User: The target is a PepSY domain-containing protein.

Target sequence: MMGGGVWLAGDGVRVDTISQARARATQAAAVSGLTPGEVMQFTNNFYVELKDASGEATTEVLVDPATGAVFTEYGPAMMWNTGSRTAAMSADEAAAIADRWLQANAAGEQAAGMAVAYPGYYTLDTASGGTTVGMLSVNTTTGAVWYHTWHGPFVAEEDA

Starting minibinder sequence: NKLEKEKKHLNKFQKALKKEMKKRKRLKKEAEKLYKKDPGSKKLLNYIRSSEAMFRHLKPQLKDAYKHFKENNLATEETLKLILEVIEIIDSD

Structure prediction before any mutation:
Amino acid sequence: MMGGGVWLAGDGVRVDTISQARARATQAAAVSGLTPGEVMQFTNNFYVELKDASGEATTEVLVDPATGAVFTEYGPAMMWNTGSRTAAMSADEAAAIADRWLQANAAGEQAAGMAVAYPGYYTLDTASGGTTVGMLSVNTTTGAVWYHTWHGPFVAEEDA
Amino acid sequence: NKLEKEKKHLNKFQKALKKEMKKRKRLKKEAEKLYKKDPGSKKLLNYIRSSEAMFRHLKPQLKDAYKHFKENNLATEETLKLILEVIEIIDSD
Repeated sequence: MMGGGVWLAGDGVRVDTISQARARATQAAAVSGLTPGEVMQFTNNFYVELKDASGEATTEVLVDPATGAVFTEYGPAMMWNTGSRTAAMSADEAAAIADRWLQANAAGEQAAGMAVAYPGYYTLDTASGGTTVGMLSVNTTTGAVWYHTWHGPFVAEEDA
Repeated sequence: NKLEKEKKHLNKFQKALKKEMKKRKRLKKEAEKLYKKDPGSKKLLNYIRSSEAMFRHLKPQLKDAYKHFKENNLATEETLKLILEVIEIIDSD
């Protein structure tokens, strides 16, 4: 059910705000018993954290502004989501790995906020000059970093 | 052990890509048939547009995956070829 594909077909009505994206994600996730957590708006898509009934982050979806469609984010959420959790890496360890990677590969950006634990990886915001600019994920087993190149420029964010 | 975990994730990714491309191709054919017979069938058109949106957002992720897997010898030739095939199909729509 959660392995890919369209969770909710769009209706052709644009999604231009976080509130609208959250409403679409809420509708899409209800059948699976999940609810939105953090929502981030980028020019290309909205990113939405989905939480289970215990409040634990379970997976990630995107909302397309042009169509209103909700679908799985394929990168880390597809490739690295193990379906089960381990205690192999703390949030602080993930943030340190992220900062080290950013220093080497995206100078001027730093890990921002709390790293969010998904099954098998963390996802973190990145910031430049104190302003959120992007996202990246850290694999809890390998320490590999996957910077999210598909979002485009950051616009806004809202925690749950 | 690290390498084996990455190979498992790549296999899962490959299977998901193949499954989604088959589903999209099938749905596109069905929707085109229905739309020709009943132009007012907005629900199916909306589903096609949603599927196209999904693949539009998937494309940059596929490009990053291809580069990463190739540069680090993390994927079989079959997997790399599949990723390129999916990108080409997305581009040809």

All structures and binding outcomes here are computed predictions, not laboratory measurements.

The first step is A65G in binder helix 2, where alanine just grazes target W146. How would a binder with only this substitution compare in affinity?

Model: Its predicted affinity is higher, so it becomes the baseline, the design to beat. Glycine also only brushes W146, so the contacts don't explain the gain.

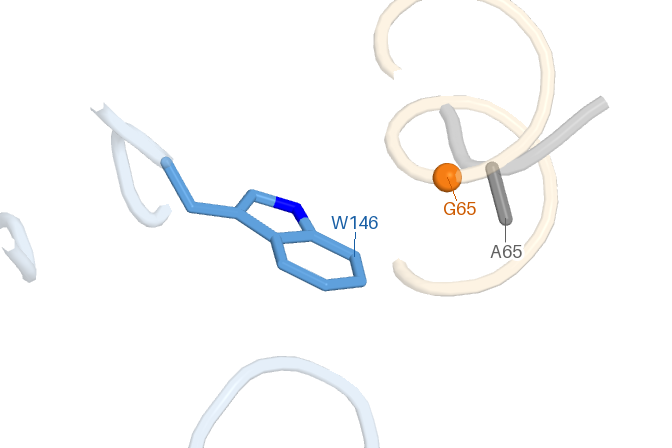
A65G beside target W146, with the old side chain in gray, the new in orange and target residues in blue. Here and below, any dashes link polar atoms that lie close in one sampled model; only those that persist from model to model count as bonds in the text.

User: Binder L10, in helix 1, rests against target M79. H57, in helix 2, hydrogen-bonds to target N45 and D64 and lies against F71. Does an L10M and H57T variant hold on more tightly?

Model: Seemingly not; its predicted grip loosens greatly, and the baseline stays. No reliable bound arrangement emerges. Threonine is probably too short to replace histidine's hydrogen bonds, though either substitution could be responsible.

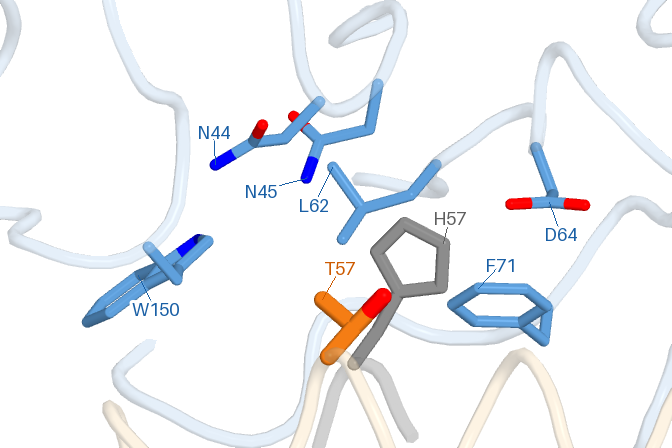
H57T with target N44, N45, L62, D64, F71 and W150.

User: In helix 2, binder Q61 hydrogen-bonds to the backbone of target Y74 and touches Y74 and W150, while binder D64 hydrogen-bonds to target T149. Would Q61L with D64T bind better or worse?

Model: Far worse than the baseline, by prediction, with no dependable placement on the target. Leucine's side chain cannot hydrogen-bond and threonine has less reach than aspartate, so two polar links may be lost together. This step cannot separate their effects.

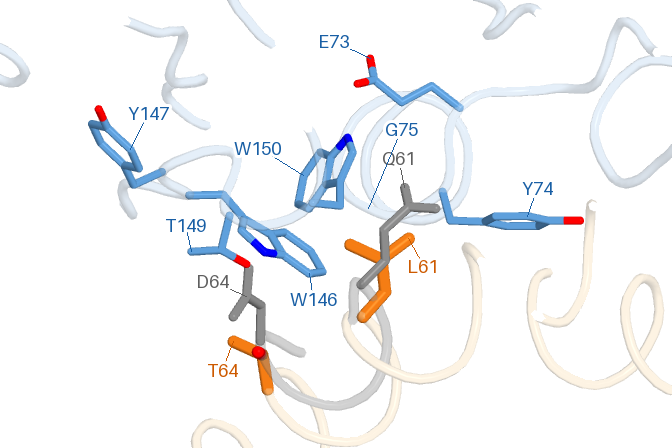
Q61L and D64T with target Y74, G75, W146, T149 and W150.

User: Binder Y47, in helix 2, leans on target A9. Y47F: good idea or bad for binding?

Model: Bad idea; predicted binding drops sharply, and the complex becomes uncertain. Only a hydroxyl is removed, and it has no modelled hydrogen bond to the target, so the contacts leave this loss unexplained.

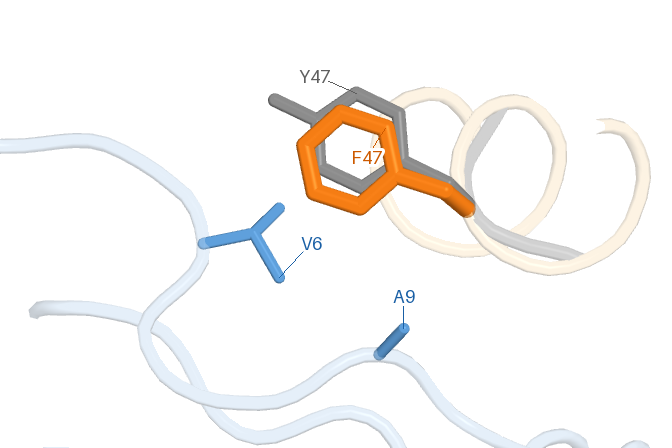
Y47F beside target V6 and A9.

User: Imagine combining Y35L, at a helix 1 position with no lasting target contact, and H57Y, at the histidine bonded to target N45 and D64. How would affinity compare?

Model: It is predicted to be much lower, and the binder finds no convincing position. Tyrosine keeps a ring but may be too long to bond where histidine does. Both replacements of H57 fare badly, suggesting a specific fit, although neither is tested alone.

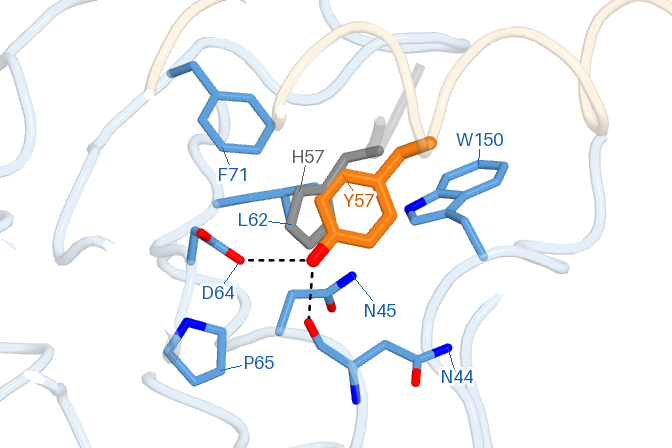
H57Y among target N45, L62, D64, F71 and W150.

User: In helix 2, binder N46 touches target G10 and D11, and binder F69 meets target W146. Does N46S with F69Y grip more tightly?

Model: Apparently not; the computed grip loosens, and the new contacts cannot be trusted. Serine might fall short of the target loop, or tyrosine's hydroxyl might sit poorly beside the tryptophan. Neither substitution is kept.

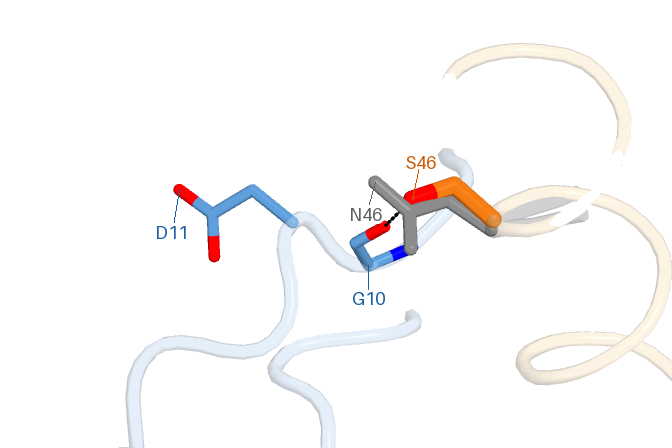
N46S beside target G10 and D11.

User: Back to binder Q61, which bonds to the target's Y74 backbone beside W150. Would Q61Y alone bind better or worse?

Model: Much worse, the prediction says, with no clear binding mode. This single substitution shows that position 61 matters. A slim amide can reach the backbone between aromatic neighbours, where a bulky, rigid tyrosine probably cannot fit.

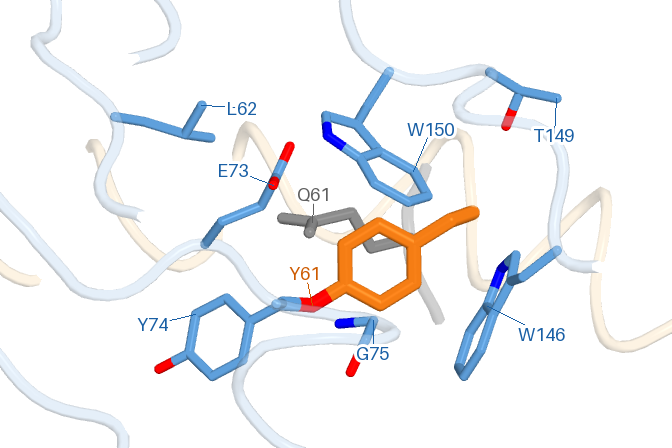
Q61Y with target E73, Y74, G75, W146 and W150.

User: Binder M21, in helix 1, has no consistent target contact, while M54, in helix 2, nestles against target G5, V6 and F71. Is M21I with M54F a good idea?

Model: Good idea; predicted affinity rises greatly, and both substitutions join the baseline. F54 touches the same three residues, and I21 still has no regular partner. Elsewhere, binder L17 now meets target Y74, binder R24 meets target V6, and binder D64 hydrogen-bonds to target W146, while binder P60 leaves target W150.

A broad, rigid ring plausibly fills this nonpolar patch better than flexible methionine. Still, M21I could help helix 1 settle, so the credit belongs to the pair.

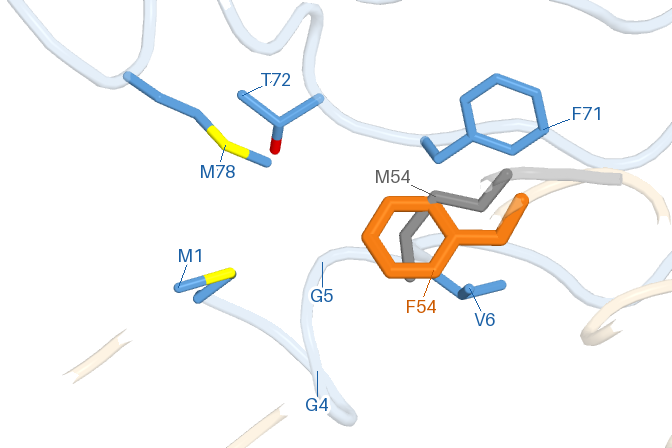
M54F among target M1, G5, V6, F71 and M78.

User: Binder H9, in helix 1, only skims target M79 and N81. Suppose the sole substitution is H9R. How does affinity compare?

Model: Computed affinity is higher, and H9R is carried forward. R9 hydrogen-bonds to the backbone of target M79 and lies along W80 and T82, although binder H68 loses its bond to the target's V145 backbone. Arginine's length and hydrogen-bond donors likely let it engage a stretch that histidine hardly reaches.

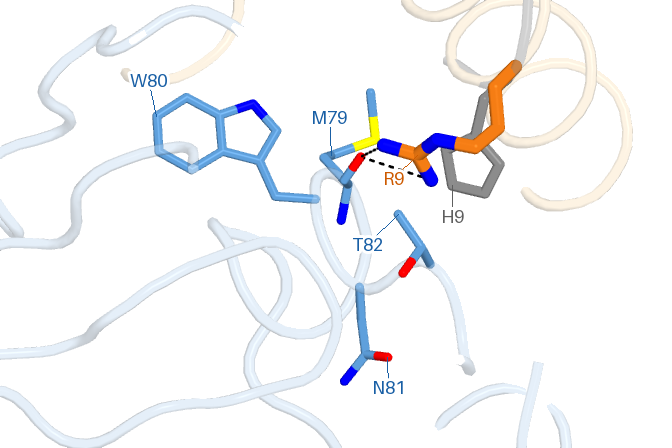
H9R beside target M79, W80, N81 and T82.

User: Binder D64 now hydrogen-bonds to target W146 and T149 and touches W150. Does D64V hold on more tightly?

Model: Seemingly not; its modelled hold weakens, so aspartate stays. Valine keeps the W150 contact but loses both hydrogen bonds. Binder H68 regains its bond to target V145, apparently too little compensation. Despite the nearby tryptophans, this spot seems to want a hydrogen-bond acceptor.

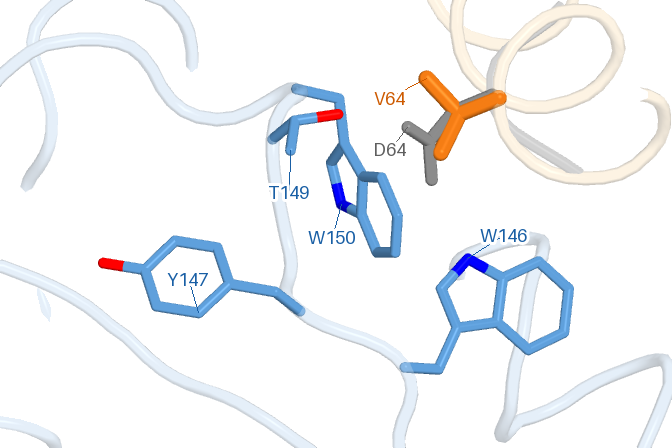
Binder D64V with target W146, Y147, T149 and W150.

User: Binder A53, in helix 2, sits against the target's D64, and binder Q61 now bonds to the backbones of target Y74 and G75. Would A53L with Q61Y bind better or worse?

Model: Far worse in the prediction, which yields no credible complex. Q61Y is already damaging alone in an earlier baseline and could account for this, so the step says little about leucine at 53.

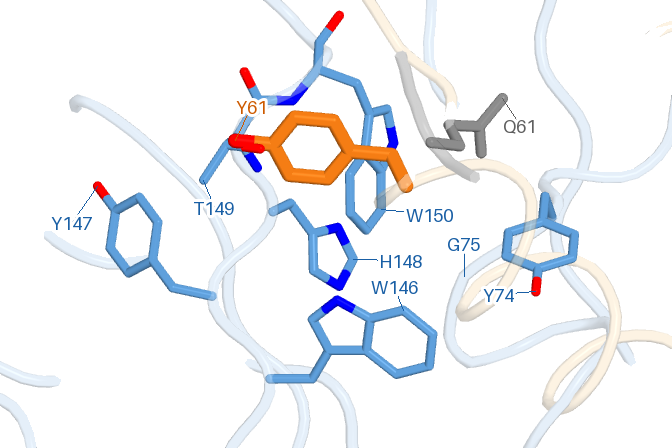
Q61Y, with the variant laid onto the earlier design's pose, near target Y74, G75, W146 and W150.

User: What about R9L, replacing the arginine that bonds to target M79 and touches W80 and T82? Good idea or bad?

Model: Bad idea; expected binding falls steeply. L9 makes no persistent target contact, and binder F54 loses a contact with target M78, though binder E6 gains a hydrogen bond to target T141. Like histidine, leucine is shorter than arginine, and its side chain cannot donate a hydrogen bond, which supports a need for reach and a polar tip.

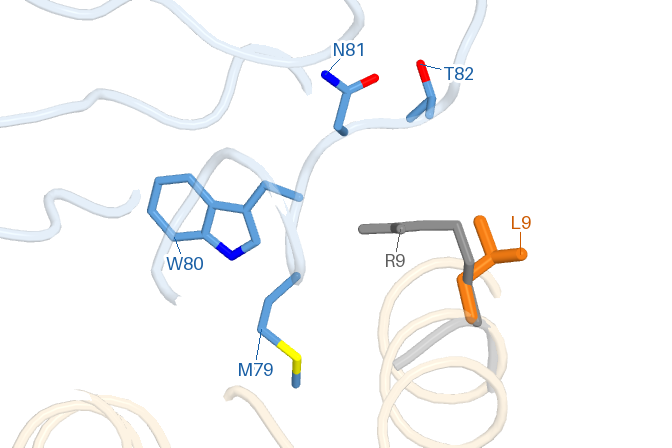
R9L beside target M79, W80, N81 and T82.

User: In the baseline, binder E6 in helix 1 hydrogen-bonds to target N139. Picture a version differing only by E6L. Where does its affinity stand?

Model: Far lower, as computed. L6 touches target M79 instead. Binder R9 trades its contacts with target W80 and T82 for a backbone bond to N81, binder F13 moves from target M79 to Y74, and binder P60 meets target W150. Glutamate's bond may be what keeps this end of helix 1 aligned.

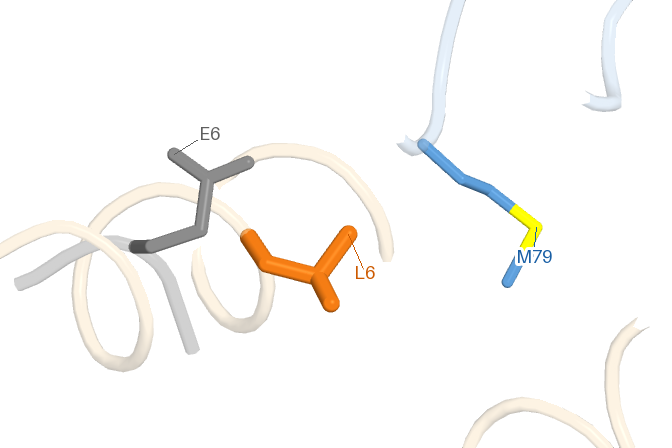
E6L beside target M79, with the old binder laid onto the new pose.

User: Binder G65 has only a glancing contact with target W146. Does G65L tighten the grip?

Model: It seems not; the predicted grip slackens. Leucine does reach target M79 and W146, and binder H68 bonds to target V145 again. However, binder F54, D64 and F69 lose their packing against target M78, W150 and W146, respectively. Bulk here may prop the surfaces apart, which would also fit glycine's advantage over alanine.

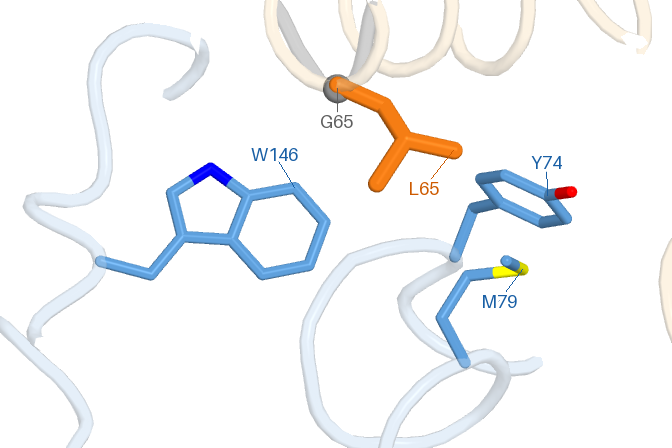
G65L with target Y74, M79 and W146.

User: Binder L58, in helix 2, presses against target Y74. Is L58V better or worse?

Model: Worse than the baseline, by prediction. Valine still touches Y74, so the contacts give no clear cause. Its shorter side chain may cover the ring less fully, and branching next to the backbone is less favorable in a helix.

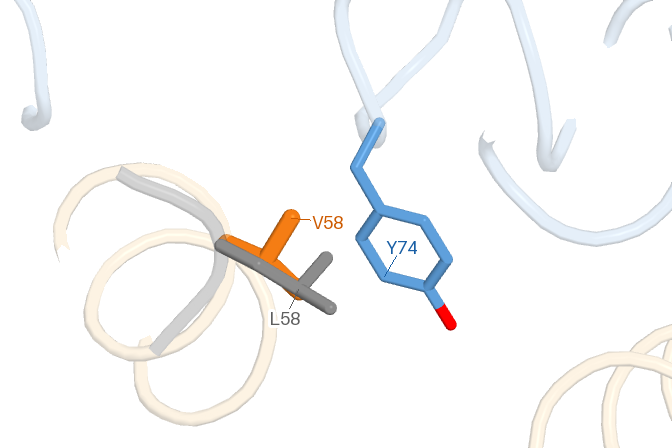
L58V beside target Y74.

User: Binder F54 lies against target G5, V6, F71 and M78. F54V: good or bad for binding?

Model: Bad; modelled binding drops a long way, and no well-defined complex remains. Valine is probably too small to span this patch. Taken with the methionine comparison, that suggests size matters here as well as hydrophobicity.

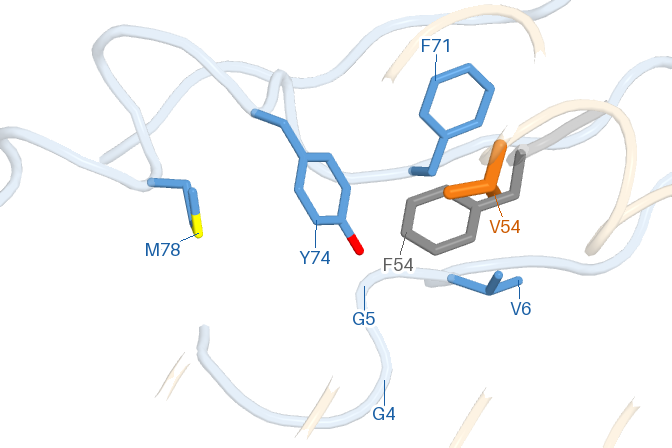
F54V among target G5, V6, F71, Y74 and M78.

User: Imagine only A53I, replacing the binder alanine that sits against target D64. How would affinity compare?

Model: Predicted affinity is much lower, with the binder's placement unresolved, so alanine stays. Isoleucine may crowd the target's D64, putting nonpolar bulk against a charged group that also pairs with binder R56 and H57.

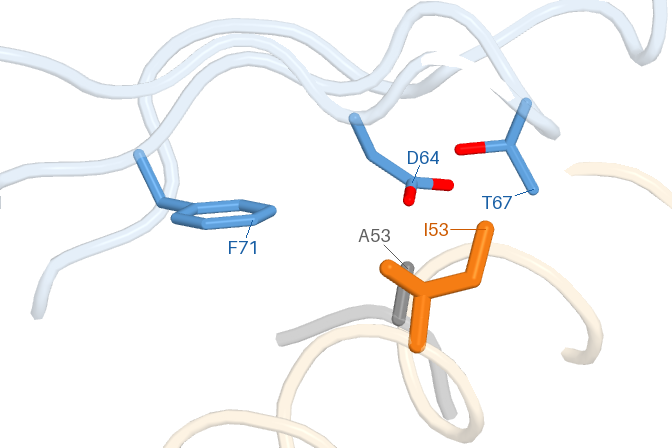
A53I, with the variant laid onto the earlier design's pose, near target D64, T67 and F71.

User: Which design comes out best, and what does this target want from a binder?

Model: The best carries H9R, M21I, M54F and A65G. It is predicted to bind far better than the starting design, with a confidently modelled interface.

Final sequence: NKLEKEKKRLNKFQKALKKEIKKRKRLKKEAEKLYKKDPGSKKLLNYIRSSEAFFRHLKPQLKDGYKHFKENNLATEETLKLILEVIEIIDSD

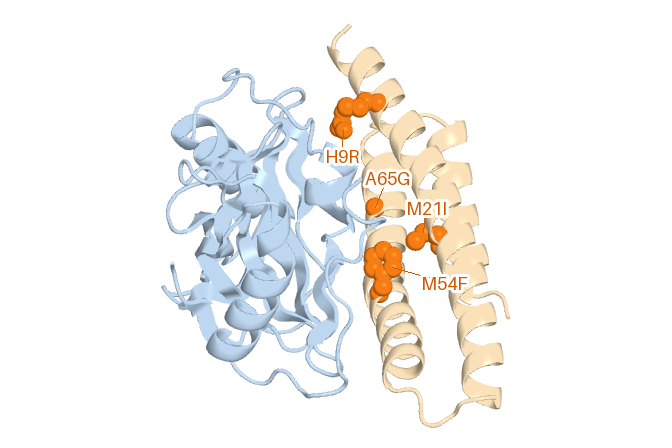
The final complex, with the target pale blue, the binder pale orange and side chains that differ from the start as orange spheres.

The predictions favor a nonpolar center on binder helix 2: a large aromatic residue at 54 against target G5, V6, F71 and M78, and leucine at 58 against target Y74. They also favor small residues where space seems tight, with alanine at 53 and glycine at 65.

Around these, they favor well-placed polar side chains. Binder Q61 bonds to the target's Y74 and G75 backbone, and binder D64 to target W146 and T149. Binder H57 bonds to target N45 and D64, though its importance is inferred from paired substitutions. On helix 1, glutamate at 6 reaches target N139, and arginine at 9 reaches the target's M79 backbone.

The predictions argue against swapping these hydrogen-bonding residues for nonpolar ones, putting tyrosine at 61, shrinking 54 or 58, or enlarging 53 or 65. They also favor keeping tyrosine at 47, although its contacts do not show why.